User: The target is the alpha subunit of isoquinoline 1-oxidoreductase, with this sequence: MTTLTINGKQHDLALPEDTPLLWALRDELGMTGTKFGCGMALCGACTVHLDGEAIRSCVTPMSAAAGKKITTIEAVGEDKVGLALQQAWQEHGVPQCGYCQAGQIMSATALLHKTPKPNDQQIREAMSGNICRCGTYTRIHAAIKQAATSINAKGAAK

The starting design is a 91-residue minibinder: GSSEEEEKLYRRVADRLREFFAEHPDDKELMKALIKELAEELGLPGLSDRQLNLIARSLIRDMPEYMRHADSEEIARHIIGQVKYVLKYMQ

The two are predicted to dock like this:
């Protein structure tokens, strides 16, 4: 029995402790916003937060996530940074196919929490592990910059 | 390996999935049969019924969205990757 705290709720799971977190989320809990992509931590489709850090749920066992706060795309909009990113995604017309967007937003949210004023290289490095098959990288980059600007304008002396 | 033989496999796998979703989009038992046949063609270990159920459920949920902008190679590599992943990580 492994207890996971996901989006502020506790879940007691009768699964082997080495079960990949991705499959506990999708198959056991029906939380399908987190996607299977490559299964090898190369594409980022499976990205979730573990205590605020972006991690690849496809290669993270449940035992490594126990006792930590897990946040998925289903709840990222409750966070001001996540909300700003979701709004910027929409304003820049980023969602084309939809499949990669959960992972992209989760990675970008973790970036902006860690680095509130990222330069272009910091954005590229943070997002380098997130593949977008619809080719929306330019729009994603612009949306991250807009969200950062929006968030920092609220905190700036103007 | 052989890009011509791989390309033929990829087209065949992708066409089977396209047909599935056009004609029988939620038929779990048909999807399990397709997965089992693919694994045999690739010489992979036999999948348990639990493993087949996991893969079939995942593909039925995700492949319509994934396939919207995917070519035959991408579709085939996605399903093959999920089969290998489940064999490796999901006993």
């Amino acid at each position: 029995m492994t207890t996971l705290t996901i989006n502020g709720k506790q879940h007691d799971l009768a699964l082997p402790e080495d079960t990949p977190l991705l499959w506990a989320l999708r198959d056991e809990l029906g939380m399908t916003g987190t996607k299977f992509g490559c299964g090898m931590a190369l594409c980022g489709a499976c990205t979730v937060h573990l205590d605020g850090e972006a991690i690849r749920s496809c290669v993270t066992p449940m035992s490594a996530a126990a006792g930590k706060k897990i946040t998925t795309i289903e709840a990222v909009g409750e966070d001001k940074v996540g909300l700003a990113l979701q709004q910027a995604w929409q304003e820049h017309g980023v969602p084309q196919c939809g499949y990669c967007q959960a992972g992209q937003i989760m990675s970008a949210t973790a970036l902006l929490h860690k680095t509130p004023k990222p330069n272009d290289q910091q954005i590229r490095e943070a997002m380098s592990g997130n593949i977008c098959r619809c080719g929306t990288y330019t729009r994603i980059h612009a949306a991250i910059k807009q969200a950062a600007t929006s968030i920092n304008a609220k905190g700036a002396a103007k | 390996g052989s890009s011509e033989e791989e390309e033929k496999l990829y087209r065949r796998v992708a066409d089977r999935l396209r047909e599935f979703f056009a004609e029988h989009p939620d038929d779990k038992e048909l999807m399990k049969a397709l997965i089992k046949e693919l694994a045999e063609e690739l010489g992979l270990p036999g999948l348990s019924d639990r493993q087949l159920n996991l893969i079939a459920r995942s593909l039925i949920r995700d492949m319509p969205e994934y396939m919207r902008h995917a070519d035959s190679e991408e579709i085939a590599r996605h399903i093959i990757g999920q089969v290998k992943y489940v064999l490796k990580y999901m006993q």

What site does it cover?

Advisor: Mostly loops, along with the target's helical residues W23, R26 and D27. The target offers nonpolar surface at P20, W23, F36 and Y99, and charges at R26, D27, K35 and R133. The binder faces these with helices 3 and 4. All structures and binding outcomes here are computed rather than measured. Each candidate is compared with the parent, the best design so far.

User: Binder E74, in helix 4, forms a salt bridge with target R133. Say what E74A does to the interaction.

Advisor: Nothing notable; the predicted interaction holds, and the parent stays. Alanine still touches R133. Binder Y66 gains a hydrogen bond to that arginine, while binder E65 and H69 lose hydrogen bonds to the target. The salt bridge appears dispensable.

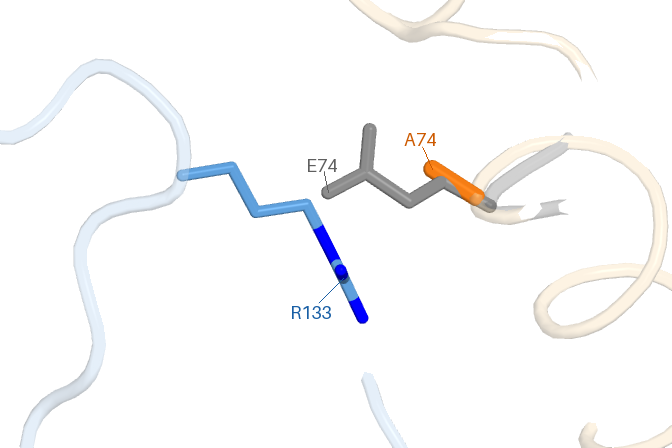
E74A beside target R133, with the old side chain gray, the new one orange and the target blue. Here and below, any dashes link polar atoms that lie close in one sampled model; the text goes by what most predictions agree on, which may be fewer bonds.

User: Binder S58, in helix 3, grazes target W23 and R26. Binder Y85, in helix 4, lies against target P20, W23, F36, G39 and C58, hydrogen-bonding to the C58 backbone. Suppose S58G/Y85A is introduced. What happens to binding?

Advisor: It is predicted to weaken, so neither edit is kept. No reliable pose emerges to show new contacts. Removing the ring may leave a gap, and glycine may destabilize the helix, but the effects cannot be separated.

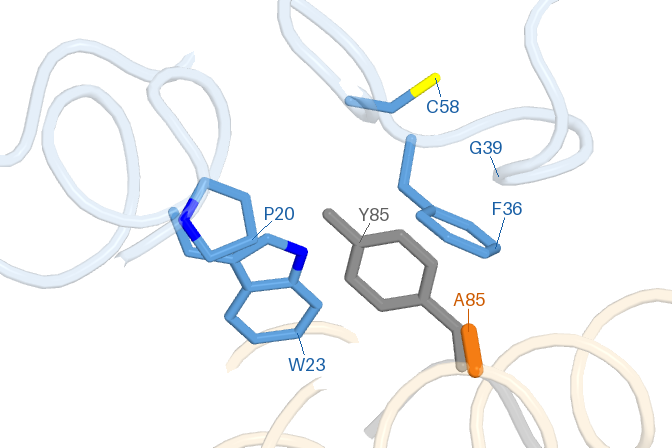
Y85A, with the candidate laid onto the parent's pose, among target P20, W23, F36, G39 and C58.

User: Binder Q82, in helix 4, rests against target W23 and F36. How does Q82L compare with the parent in affinity?

Advisor: It far outperforms the parent in the predictions and takes its place. Leucine touches the same rings, although binder V86 loses contact with W23. The likely gain is that a hydrocarbon side chain suits this aromatic patch, whereas burying glutamine's amide costs hydrogen bonds to water.

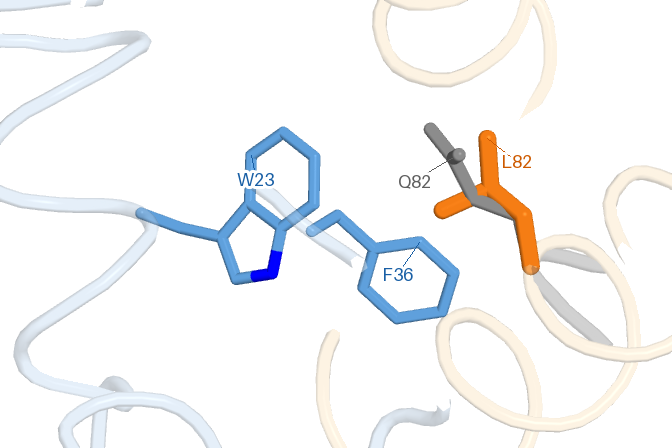
Q82L beside target W23 and F36.

User: Binder R61, in helix 3, touches target T32. Binder Y85 keeps its contacts and now also hydrogen-bonds to target W23. Weaker or stronger: the binder with R61Y/Y85H?

Advisor: Stronger, as modelled, and both edits carry forward. Y61 adds a hydrogen bond to T32. H85 keeps the bond to W23 and most of the packing, but leaves target P20 and bonds to the backbone of G39 instead of C58. Binder E65 loses its salt bridge to target K35. Both rings plausibly combine packing with well-placed polar groups, though neither can be credited alone.

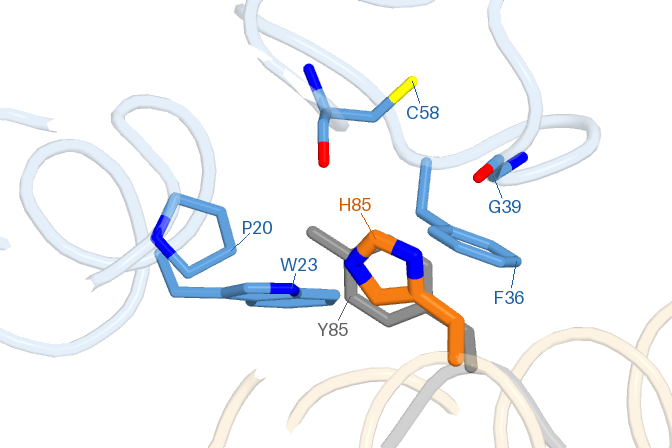
Y85H among target P20, W23, F36, G39 and C58.

User: Binder M90, in the terminal loop, lies across target T19, P20 and W23. Say what M90H does to the interaction.

Advisor: It loosens the predicted interaction greatly, so methionine stays. Histidine reaches only W23. Contacts also shift elsewhere: binder L54 leaves W23, for example, while binder E65 regains its salt bridge. A short, polar ring probably covers this patch less well than flexible methionine.

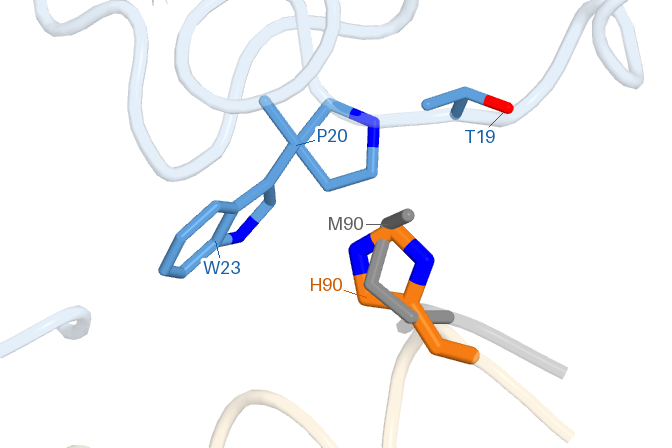
M90H beside target T19, P20 and W23.

User: Binder D62, in helix 3, forms salt bridges with target R26 and K35 and touches Y99. Suppose D62E is introduced. What happens?

Advisor: Binding is expected to weaken sharply, and the parent keeps aspartate. Glutamate preserves the salt bridges but loses Y99. With the charge unchanged, the extra methylene is the likely problem, fitting poorly where aspartate already reaches its partners.

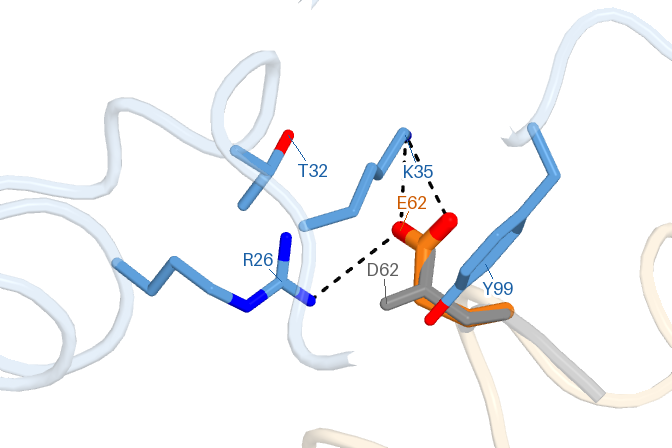
D62E among target R26, T32, K35 and Y99.

User: Binder S58 now rests against target W23. How does S58T compare with the parent in affinity?

Advisor: Its predicted affinity is higher, making it the new parent. Threonine also touches W23, with no new partner. Its added methyl group may fill a little space beside the indole ring.

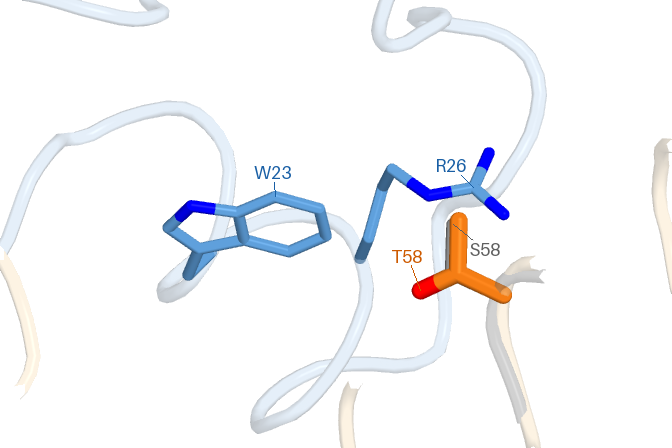
S58T beside target W23 and R26.

User: Binder H69, in helix 3, touches target C97 and C134, and binder Y89, in helix 4, touches target P20. Weaker or stronger with H69Y/Y89F?

Advisor: Neither, by prediction, so the parent stands. Y69 keeps the cysteine contacts and adds target Q96, while F89 still meets P20. This suggests that neither the added contact nor the lost hydroxyl matters much, although opposing effects could cancel.

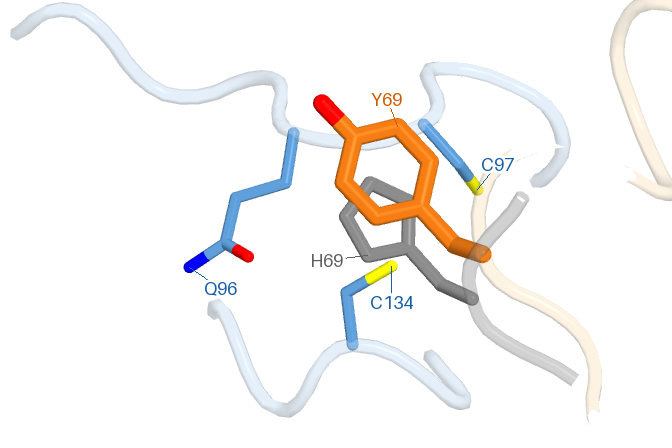
H69Y beside target Q96, C97 and C134.

User: In helix 3, binder R57 forms a salt bridge with target D27, and binder T58 touches target W23. Say what R57M/T58I does to the interaction.

Advisor: It loosens the modelled interaction a great deal and is dropped. M57 finds no lasting partner, while I58 still touches W23. Binder Y61 loses target T32, and binder H85 loses its bond to target G39 while gaining contact with P20. The missing charge pair, the bulkier isoleucine or both could be responsible.

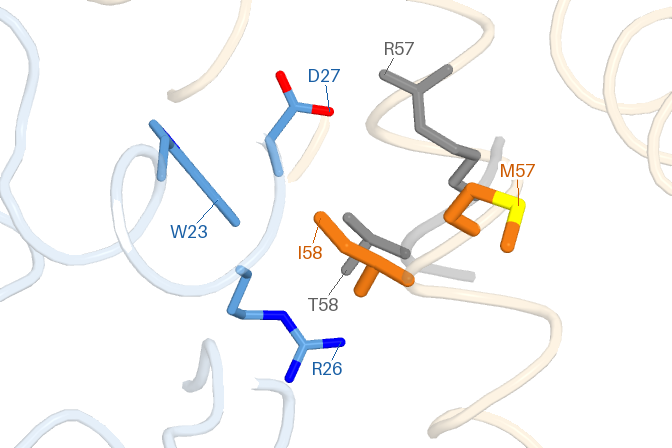
R57M/T58I beside target W23, R26 and D27.

User: Binder R57 therefore still pairs with target D27. Suppose R57K is introduced. What happens?

Advisor: Probably little change in predicted binding, and arginine stays. Lysine makes the same salt bridge, which suggests that either long, positive side chain serves here.

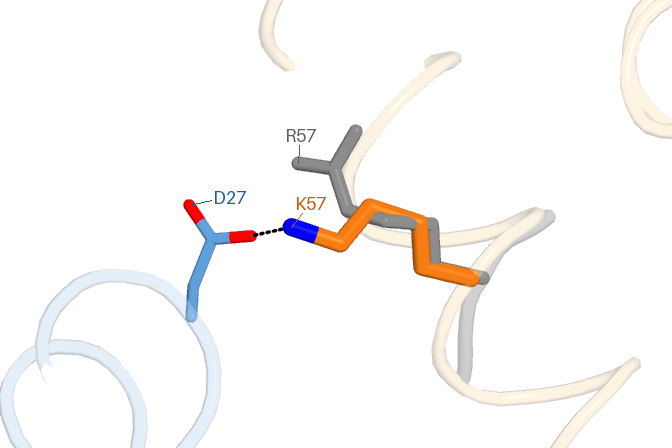
R57K beside target D27.

User: Binder L54, in helix 3, sits against target W23 and D27. How does L54F compare with the parent?

Advisor: It falls short in computed affinity and is not kept. Phenylalanine touches D27 but loses W23, while binder E65 gains contacts with target K35 and Y99. The rigid ring probably cannot settle against the tryptophan as leucine does.

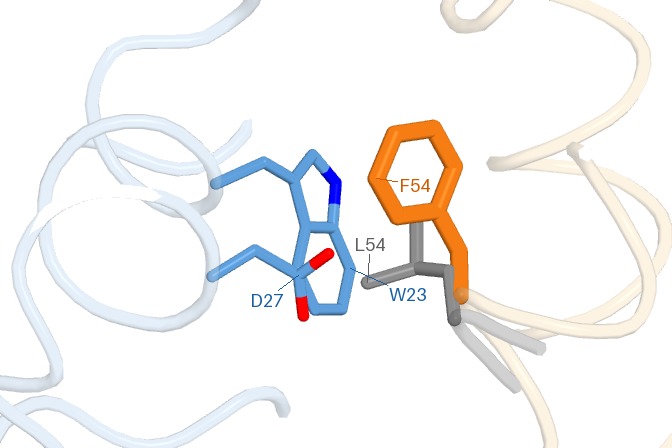
L54F beside target W23 and D27.

User: Binder E74 still has its salt bridge to target R133. Weaker or stronger with E74R?

Advisor: Neither, in the predictions, and the parent is unchanged. The new arginine lies against R133, bringing like charges close. Stacking between arginines might offset the repulsion, but given the alanine result, the simpler inference is that charge matters little here.

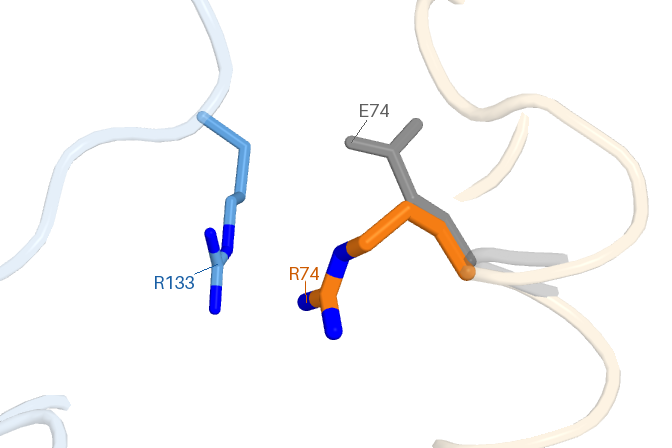
E74R beside target R133.

User: Say what E74D, which shortens that same salt-bridging side chain, does to the interaction.

Advisor: The modelled interaction holds, and glutamate stays. Aspartate touches target R133 without forming the bridge, further evidence that this pairing contributes little.

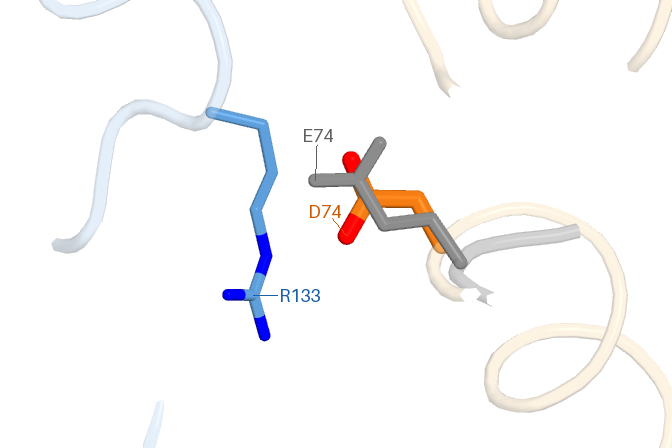
E74D beside target R133.

User: Binder T58 leans on target W23. Suppose T58K is introduced. What happens to binding?

Advisor: It is predicted to weaken severely, so threonine remains. The candidate has no dependable placement, so contacts cannot explain the result. A long, charged side chain may simply not fit where serine and threonine do, particularly near the target's positive R26 and K35.

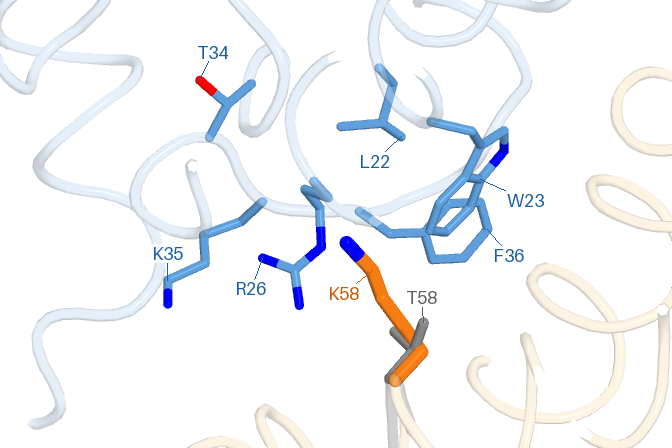
T58K, with the candidate laid onto the parent's pose, near target W23, R26, K35 and F36.

User: Binder M90 still spans target T19, P20 and W23. How does M90Y compare with the parent?

Advisor: It matches the parent closely in predicted affinity and does not replace it. Tyrosine keeps T19 and W23 but loses P20. Since histidine loses T19 as well and fares much worse, the requirement may be enough reach and nonpolar surface to span T19 and W23.

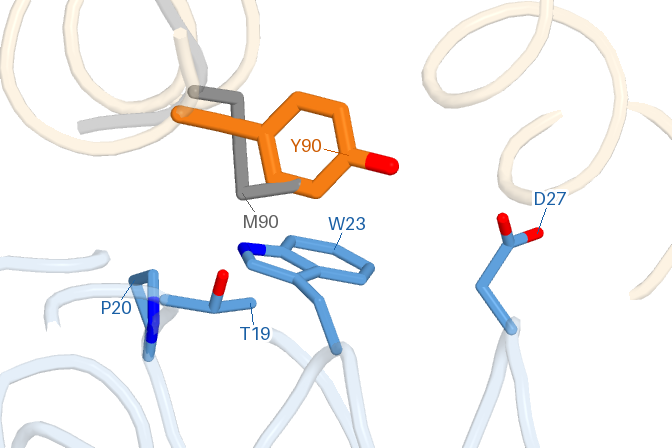
M90Y beside target T19, P20, W23 and D27.

User: Which design is best overall?

Advisor: The one carrying S58T/R61Y/Q82L/Y85H, which is predicted to bind far better than the start and has a confidently modelled interface. Its sequence is: GSSEEEEKLYRRVADRLREFFAEHPDDKELMKALIKELAEELGLPGLSDRQLNLIARTLIYDMPEYMRHADSEEIARHIIGLVKHVLKYMQ

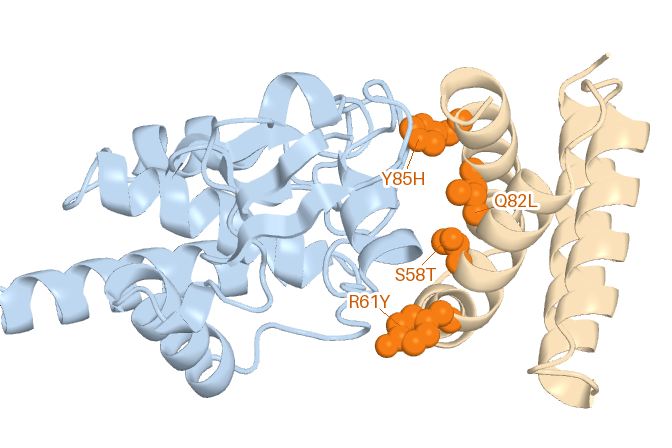
The whole final complex, with the target pale blue, the binder pale orange and the side chains changed by S58T/R61Y/Q82L/Y85H as orange spheres.

User: What does this target want from a binder?

Advisor: The predictions chiefly favor closely fitted, largely nonpolar packing around target W23 and F36. On the binder, that means leucine at 82 and 54, a small threonine at 58, and methionine or tyrosine at 90. Binder Y61 and H85 are favored as a pair, bringing rings that both pack and hydrogen-bond.

Beside that patch, they favor a short acid at binder 62, facing target R26 and K35, and accept arginine or lysine at binder 57, facing target D27. Binder 74 tolerates varied side chains, and H69Y/Y89F makes little difference.

They disfavor phenylalanine at 54, lysine at 58, glutamate at 62 and histidine at 90, along with the combinations S58G/Y85A and R57M/T58I. In these models, the size and shape of a side chain can matter even when its charge or hydrophobicity is preserved.